Biochemist: Which surface of the target does this nanobody cover?

Structural biologist: It lies across the proline-rich N-terminal stretch of an 8-oxo-dGTP diphosphatase from a Candidatus Bathyarchaeota archaeon, a neighboring hydrophobic patch and a cluster of charged residues. All structures and outcomes here are computed predictions, plausible but unmeasured.

Biochemist: The target sequence is: MPSTVPIPMITVAGGIIQKDDKILIAQRHRDDTHGLKWEFPGGTLKPDECGEDGVVREIMEELGIVVDVVCYYGSYTEPPLRILYYLLRYVSGEIRLTEHEQANWITKDELLDYDLLSGDLIIAQNLLSHPKNPLSR

The starting nanobody, numbered sequentially rather than by an antibody scheme, is: EVQLVESGGGLVQPGGSLRLSCAASDYTFSSLDFGWYRQAPGKGREFVAAIIGGRYIRYADSVKGRFTISRDNSKNTVYLQMNSLRAEDTAVYYCAAAKQKETTFNYWGQGTQVTVSS

Here is the predicted structure of the unmutated complex.
Amino acid sequence: MPSTVPIPMITVAGGIIQKDDKILIAQRHRDDTHGLKWEFPGGTLKPDECGEDGVVREIMEELGIVVDVVCYYGSYTEPPLRILYYLLRYVSGEIRLTEHEQANWITKDELLDYDLLSGDLIIAQNLLSHPKNPLSR
Amino acid sequence: EVQLVESGGGLVQPGGSLRLSCAASDYTFSSLDFGWYRQAPGKGREFVAAIIGGRYIRYADSVKGRFTISRDNSKNTVYLQMNSLRAEDTAVYYCAAAKQKETTFNYWGQGTQVTVSS
Repeated sequence: MPSTVPIPMITVAGGIIQKDDKILIAQRHRDDTHGLKWEFPGGTLKPDECGEDGVVREIMEELGIVVDVVCYYGSYTEPPLRILYYLLRYVSGEIRLTEHEQANWITKDELLDYDLLSGDLIIAQNLLSHPKNPLSR
Repeated sequence: EVQLVESGGGLVQPGGSLRLSCAASDYTFSSLDFGWYRQAPGKGREFVAAIIGGRYIRYADSVKGRFTISRDNSKNTVYLQMNSLRAEDTAVYYCAAAKQKETTFNYWGQGTQVTVSS
């Protein structure tokens, strides 16, 4: 029997959802790996699904809201996960949680007050350090 | 020292269902990544499903839509629900685990036999 087998790479898409001057962050379920840490919501891409379609689909599934893609923001890789981040605009709907403990609309200045996952923390720091970012005031 | 024990295998008719269980011991269950692999006689070990980060799931194309991987932290158990079983699903099924930040499955159970025949 082989003693080691590479874990298949999993591509995830995460959403930096903007509504007015606020960003949505969500708290992971207590039973998940890194439970109760905060993240930009998203999920696993389907085979042959582009990140834009996948992040919109996952946001509807997990939060019940409609969003539009503004642009690709960047990525964070920690194998076996590759996370693609998109800037998204809130369109409509009331949040209905299916996977998360809670979700908060916060200002970007509040991002670092939250206990974010490692990749999401890096993205949050980049958002704060780029004054001409679309999320900048 | 992750230890994994599979159960739930058996003989089932085509079109039937089985649920495999993988009990994990002696480690923080919620920090592990899990996968299911299978090996038919005379063939290499084939990927079936993985659950990473507690909820990021991937399936092999051959089982997608028929199999579901899940986990129950309160029971320290990972499941593989297998529906619409076919003769080609006959194999020994192995549970695999990786510790956080590992990129390979390093811990394996002894396997459970699944036989699909009429």

Can you tell me whether G53D improves affinity?

Structural biologist: Yes, predicted affinity improves. In CDR2, aspartate keeps glycine's backbone hydrogen bond to target Arg28. No new contact explains the gain, though a negative charge may suit that arginine's surroundings. G53D carries forward.

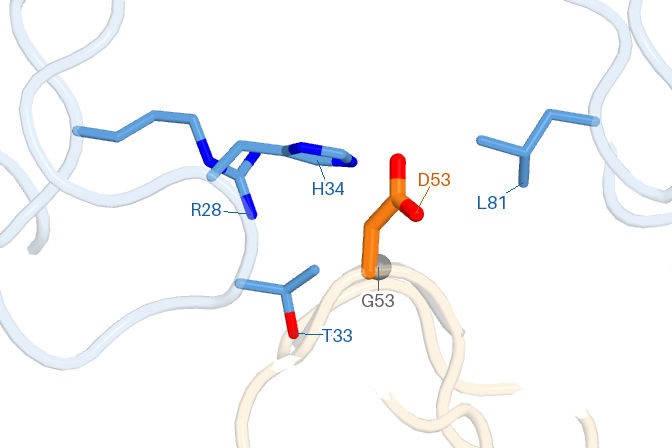
G53D is shown with target Arg28, Thr33 and His34, with the old residue gray, the new one orange and the target's residues blue. Here and below, any dashes link polar atoms that lie close in one sampled model; some don't hold up in repeat predictions, and the text doesn't count them.

Biochemist: Does S30I leave binding unchanged?

Structural biologist: Yes, predicted binding is about the same. This CDR1 position keeps its backbone hydrogen bond to target Thr33, and isoleucine adds contact with target Asp32. Binder Asp53 also gains a hydrogen bond to target His34, but these additions bring no clear benefit, so serine stays.

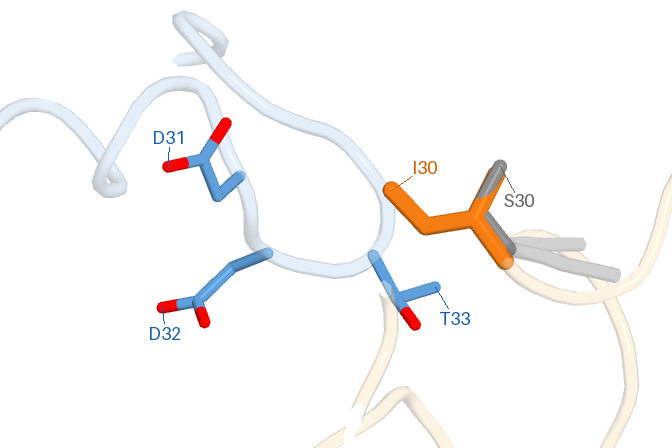
S30I is shown with target Asp31, Asp32 and Thr33.

Biochemist: Would T104F help or hurt the interaction?

Structural biologist: It is predicted to hurt badly. Thr104 in CDR3 rests against target Val5 and Pro6. With phenylalanine, the nanobody cannot be placed reliably, so contacts cannot explain the loss.

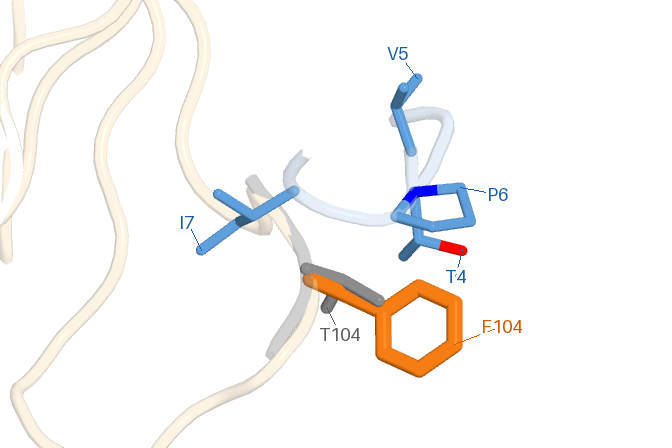
T104F is shown with target Thr4, Val5 and Pro6.

Biochemist: Does T103F improve affinity?

Structural biologist: No, predicted affinity drops. Thr103 in CDR3 pairs its backbone with that of target Ile7 and touches target Pro79. Phenylalanine may be too bulky there, but this design's binding geometry is uncertain.

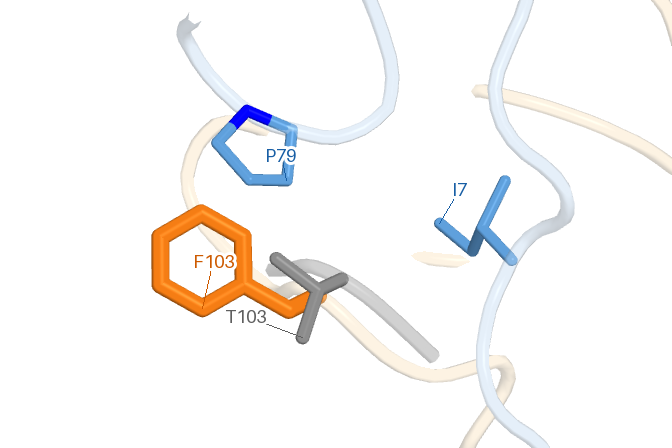
T103F is shown with target Ile7 and Pro79.

Biochemist: Is binding unchanged by F105W?

Structural biologist: No, modelled binding goes up. Like phenylalanine, tryptophan at this CDR3 position makes a backbone hydrogen bond with target Val5 and lies against target Ile7. It also packs against that valine, so the larger ring probably covers this hydrophobic stretch better. Binder Trp108 picks up target Met1 too. The best design so far is now G53D+F105W.

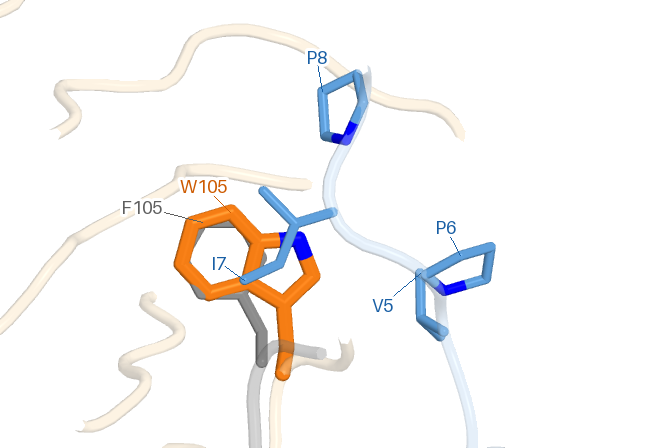
F105W is shown with target Val5, Ile7 and Pro8.

Biochemist: Would I52V help or hurt?

Structural biologist: Neither, really, in the prediction. Both side chains reach from CDR2 to target Ile10, Pro80 and Leu81, suggesting that the extra carbon is dispensable. Elsewhere, binder Asp53 gains a salt bridge to target Arg28, while binder Arg55 loses a hydrogen bond to target Gly42. Isoleucine stays.

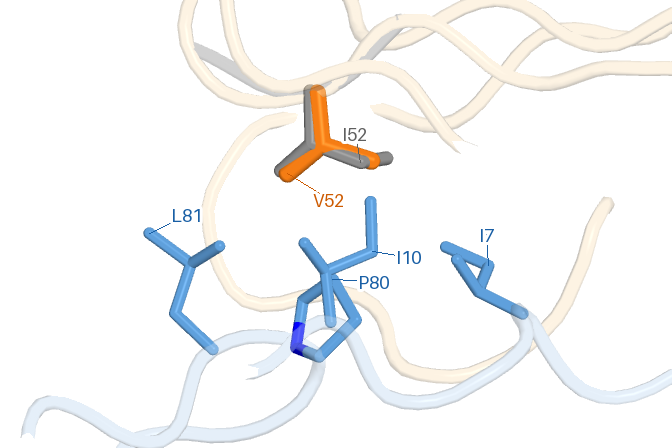
I52V is shown with target Ile10, Pro80 and Leu81.

Biochemist: Could you tell me whether R58F raises affinity?

Structural biologist: No, predicted affinity falls sharply. Arg58 in CDR2 lies along target Pro8 and Ile10 and hydrogen-bonds to the backbone of target Met9. Phenylalanine's ring cannot make that bond, which may matter, although there is no dependable pose to inspect.

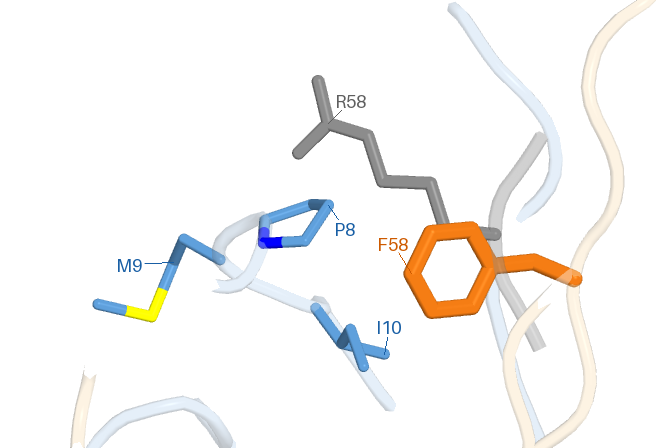
R58F is shown with target Pro8, Met9 and Ile10.

Biochemist: Does Q100L leave binding where it is?

Structural biologist: Yes, computed binding is essentially unchanged. This CDR3 position trades a hydrogen bond to target His34 for packing against target Thr33, and binder Asp53 gains a salt bridge to target Arg28. The changes may cancel out, and glutamine stays.

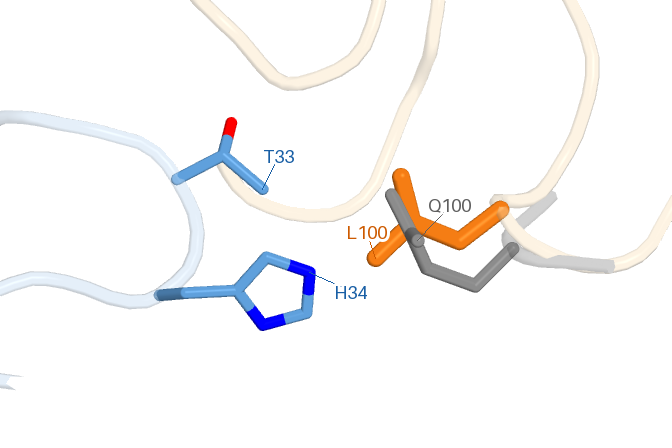
Q100L is shown with target Thr33 and His34.

Biochemist: Would T103W help or hurt the interaction?

Structural biologist: It is expected to hurt greatly. Tryptophan preserves threonine's backbone bond to target Ile7 and its contact with target Pro79. However, binder Arg55 loses its salt bridge to target Glu62 and its hydrogen bond to target Gly42. Accommodating the large ring may shift the nanobody enough to disturb CDR2.

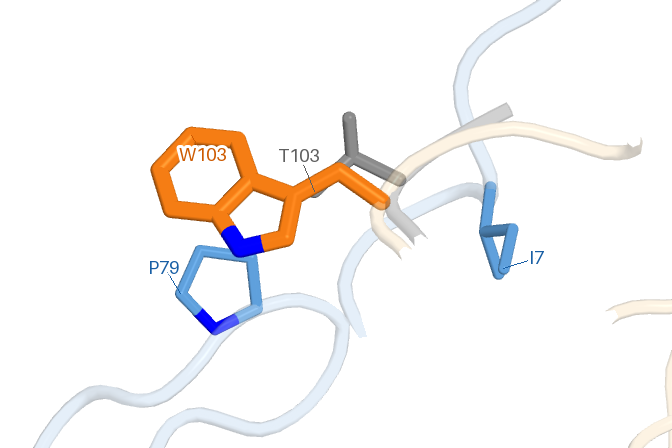
T103W is shown with target Ile7 and Pro79.

Biochemist: Does Y56I improve affinity for the target?

Structural biologist: No, predicted affinity drops steeply. Tyr56 in CDR2 covers target Ile10, Val12 and Leu81. Isoleucine gives no trustworthy placement, so I can only infer that being hydrophobic is not enough here.

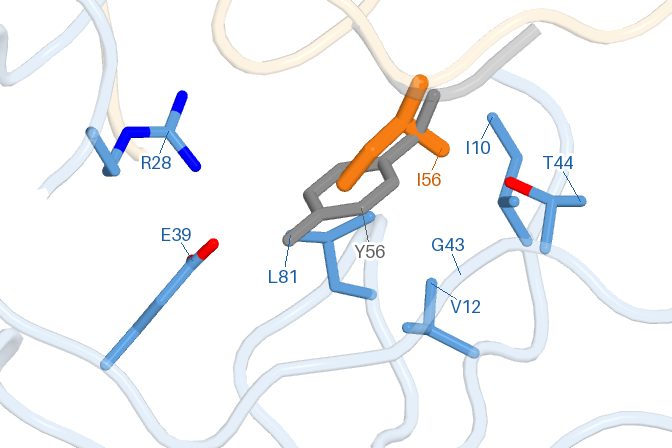
Y56I is shown with target Ile10, Val12, Arg28 and Leu81.

Biochemist: Does T103A leave binding unchanged?

Structural biologist: No, modelled binding goes down. The backbone bond to target Ile7 survives, but alanine loses target Pro79, and binder Thr104 loses target Pro6. Since phenylalanine and tryptophan also fare worse, threonine's modest size seems to fit this spot.

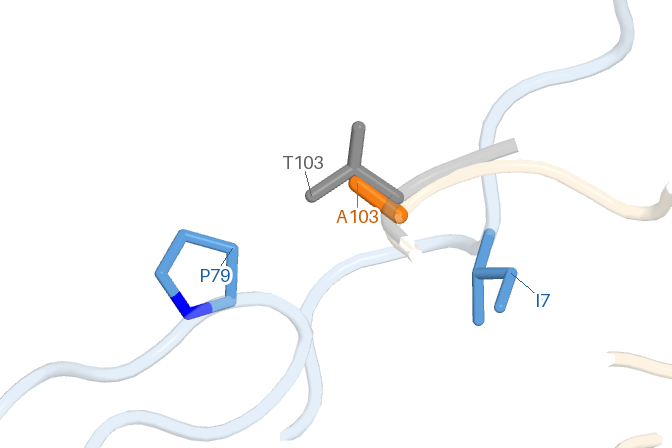
T103A is shown with target Ile7 and Pro79.

Biochemist: Would D53P help or hurt?

Structural biologist: It hurts severely in the prediction. Binder Asp53 hydrogen-bonds through its backbone to target Arg28. Proline removes the charge and restricts the backbone, possibly distorting the loop, but the resulting complex is too uncertain to tell.

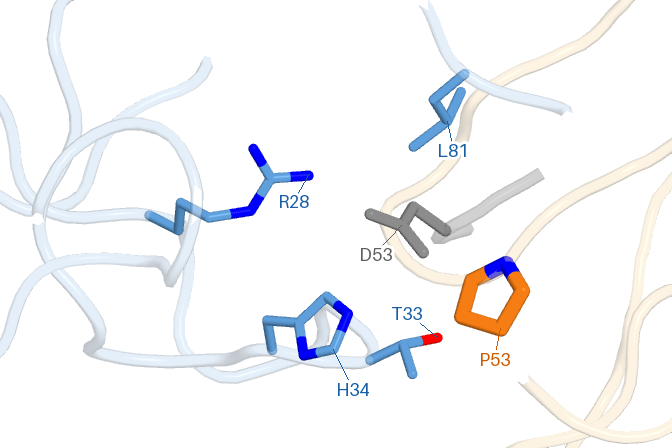
D53P is shown with target Arg28, Thr33 and His34.

Biochemist: Can you say whether T28D+S30I+D33N+T104Y improves affinity?

Structural biologist: Yes, predicted affinity improves greatly. Binder Tyr104 lies against target Thr4, Val5 and Pro6, as threonine does just before the change. Binder Ile30 keeps the backbone bond to target Thr33 and adds packing there. Binder positions 28 and 33 make no lasting target contact before or after.

Elsewhere, binder Asp53 and Arg71 gain contacts with target Thr33, and binder Trp108 reaches target Pro2. The backbone bonds from binder Asp53 to target Arg28 and from binder Gly54 to target Thr33 disappear.

No single substitution can take the credit, though the result with tyrosine argues against blaming ring size alone for T104F. All four join the best design so far.

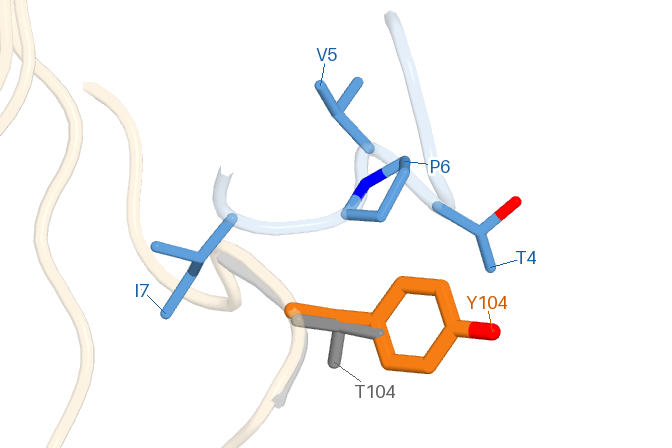
T104Y is shown with target Thr4, Val5 and Pro6.

Biochemist: Is binding the same with R55G?

Structural biologist: No, predicted binding weakens. Arg55 in CDR2 forms salt bridges with target Glu39 and Glu62 and a hydrogen bond to the backbone of target Gly42. Glycine loses them all, although the backbone bonds just lost at binder positions 53 and 54 return. Arginine's attractions apparently outweigh any repulsion from nearby target Arg28.

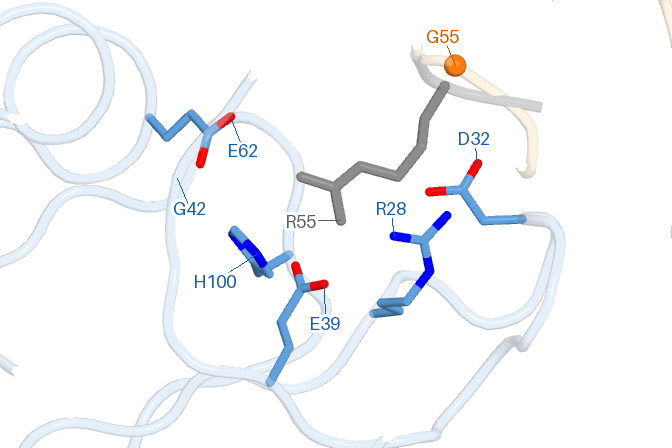
R55G is shown with target Arg28, Glu39, Gly42 and Glu62.

Biochemist: Would G54K+R55N+Y56W+W105Y help or hurt?

Structural biologist: It is predicted to hurt a great deal. Beforehand, binder Gly54 only grazes target Asp32 and Thr33, binder Arg55 engages the glutamates, binder Tyr56 covers the hydrophobic patch, and binder Trp105 meets target Val5, Ile7 and Pro8. Afterward, no reliable arrangement emerges. Losing arginine's charge probably contributes, but the individual effects cannot be separated.

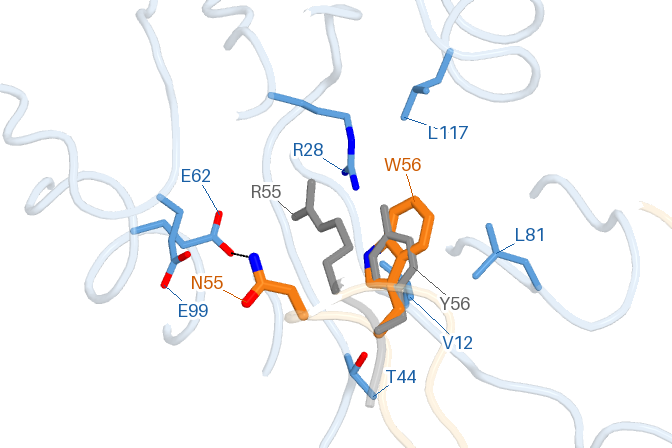
R55N+Y56W is shown with target Val12, Arg28, Glu62 and Leu81.

Biochemist: Does Y56L improve affinity?

Structural biologist: No, computed affinity falls a long way. Leucine still touches target Ile10, Val12 and Leu81, but lacks the hydrogen bond that tyrosine makes to target Arg28 in the best design so far. Binder Asp53 and Arg55 also lose hydrogen bonds, while other backbone bonds return. Together with Y56I, this suggests that the site favors tyrosine's flat ring and polar tip.

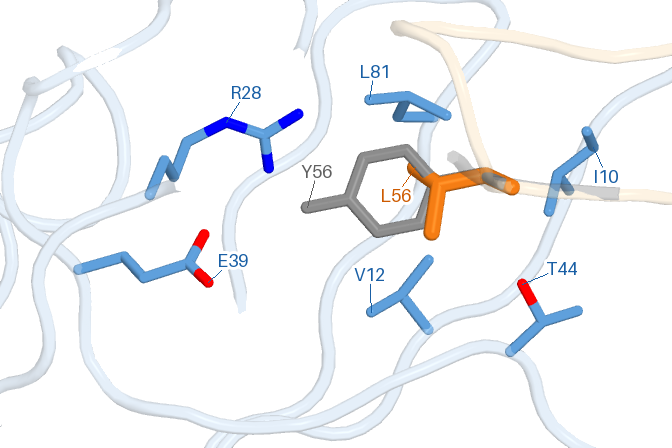
Y56L is shown with target Ile10, Val12, Arg28 and Leu81.

Biochemist: Which design is best overall?

Structural biologist: T28D+S30I+D33N+G53D+T104Y+F105W, which has a confidently modelled interface and is predicted to bind far better than the start. Its sequence is: EVQLVESGGGLVQPGGSLRLSCAASDYDFISLNFGWYRQAPGKGREFVAAIIDGRYIRYADSVKGRFTISRDNSKNTVYLQMNSLRAEDTAVYYCAAAKQKETYWNYWGQGTQVTVSS

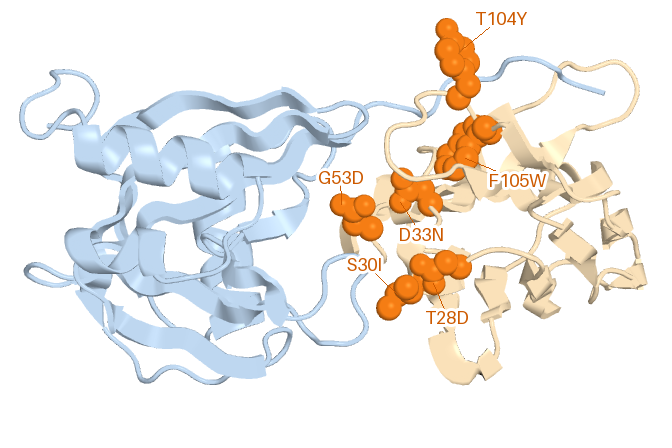
The final complex shows the target in pale blue and the binder in pale orange, with side chains that differ from the start as orange spheres.

Biochemist: So what does this target want from a binder?

Structural biologist: The predictions favor a CDR3 that pairs its backbone with target Val5 and Ile7, with a compact threonine at binder position 103 and a broad tryptophan at 105. Tyrosine at 104 is supported only alongside its accompanying CDR1 substitutions.

In CDR2, they favor isoleucine or valine at 52 and tyrosine at 56 over the hydrophobic patch, with aspartate at 53. Arginine suits both 55, where it reaches target Glu39 and Glu62, and 58, where it combines packing with a bond to the target's backbone.

They argue against proline at binder position 53, stripping the side chain from 55, isoleucine or leucine at 56, phenylalanine at 58 or on its own at 104, and either large rings or alanine at 103.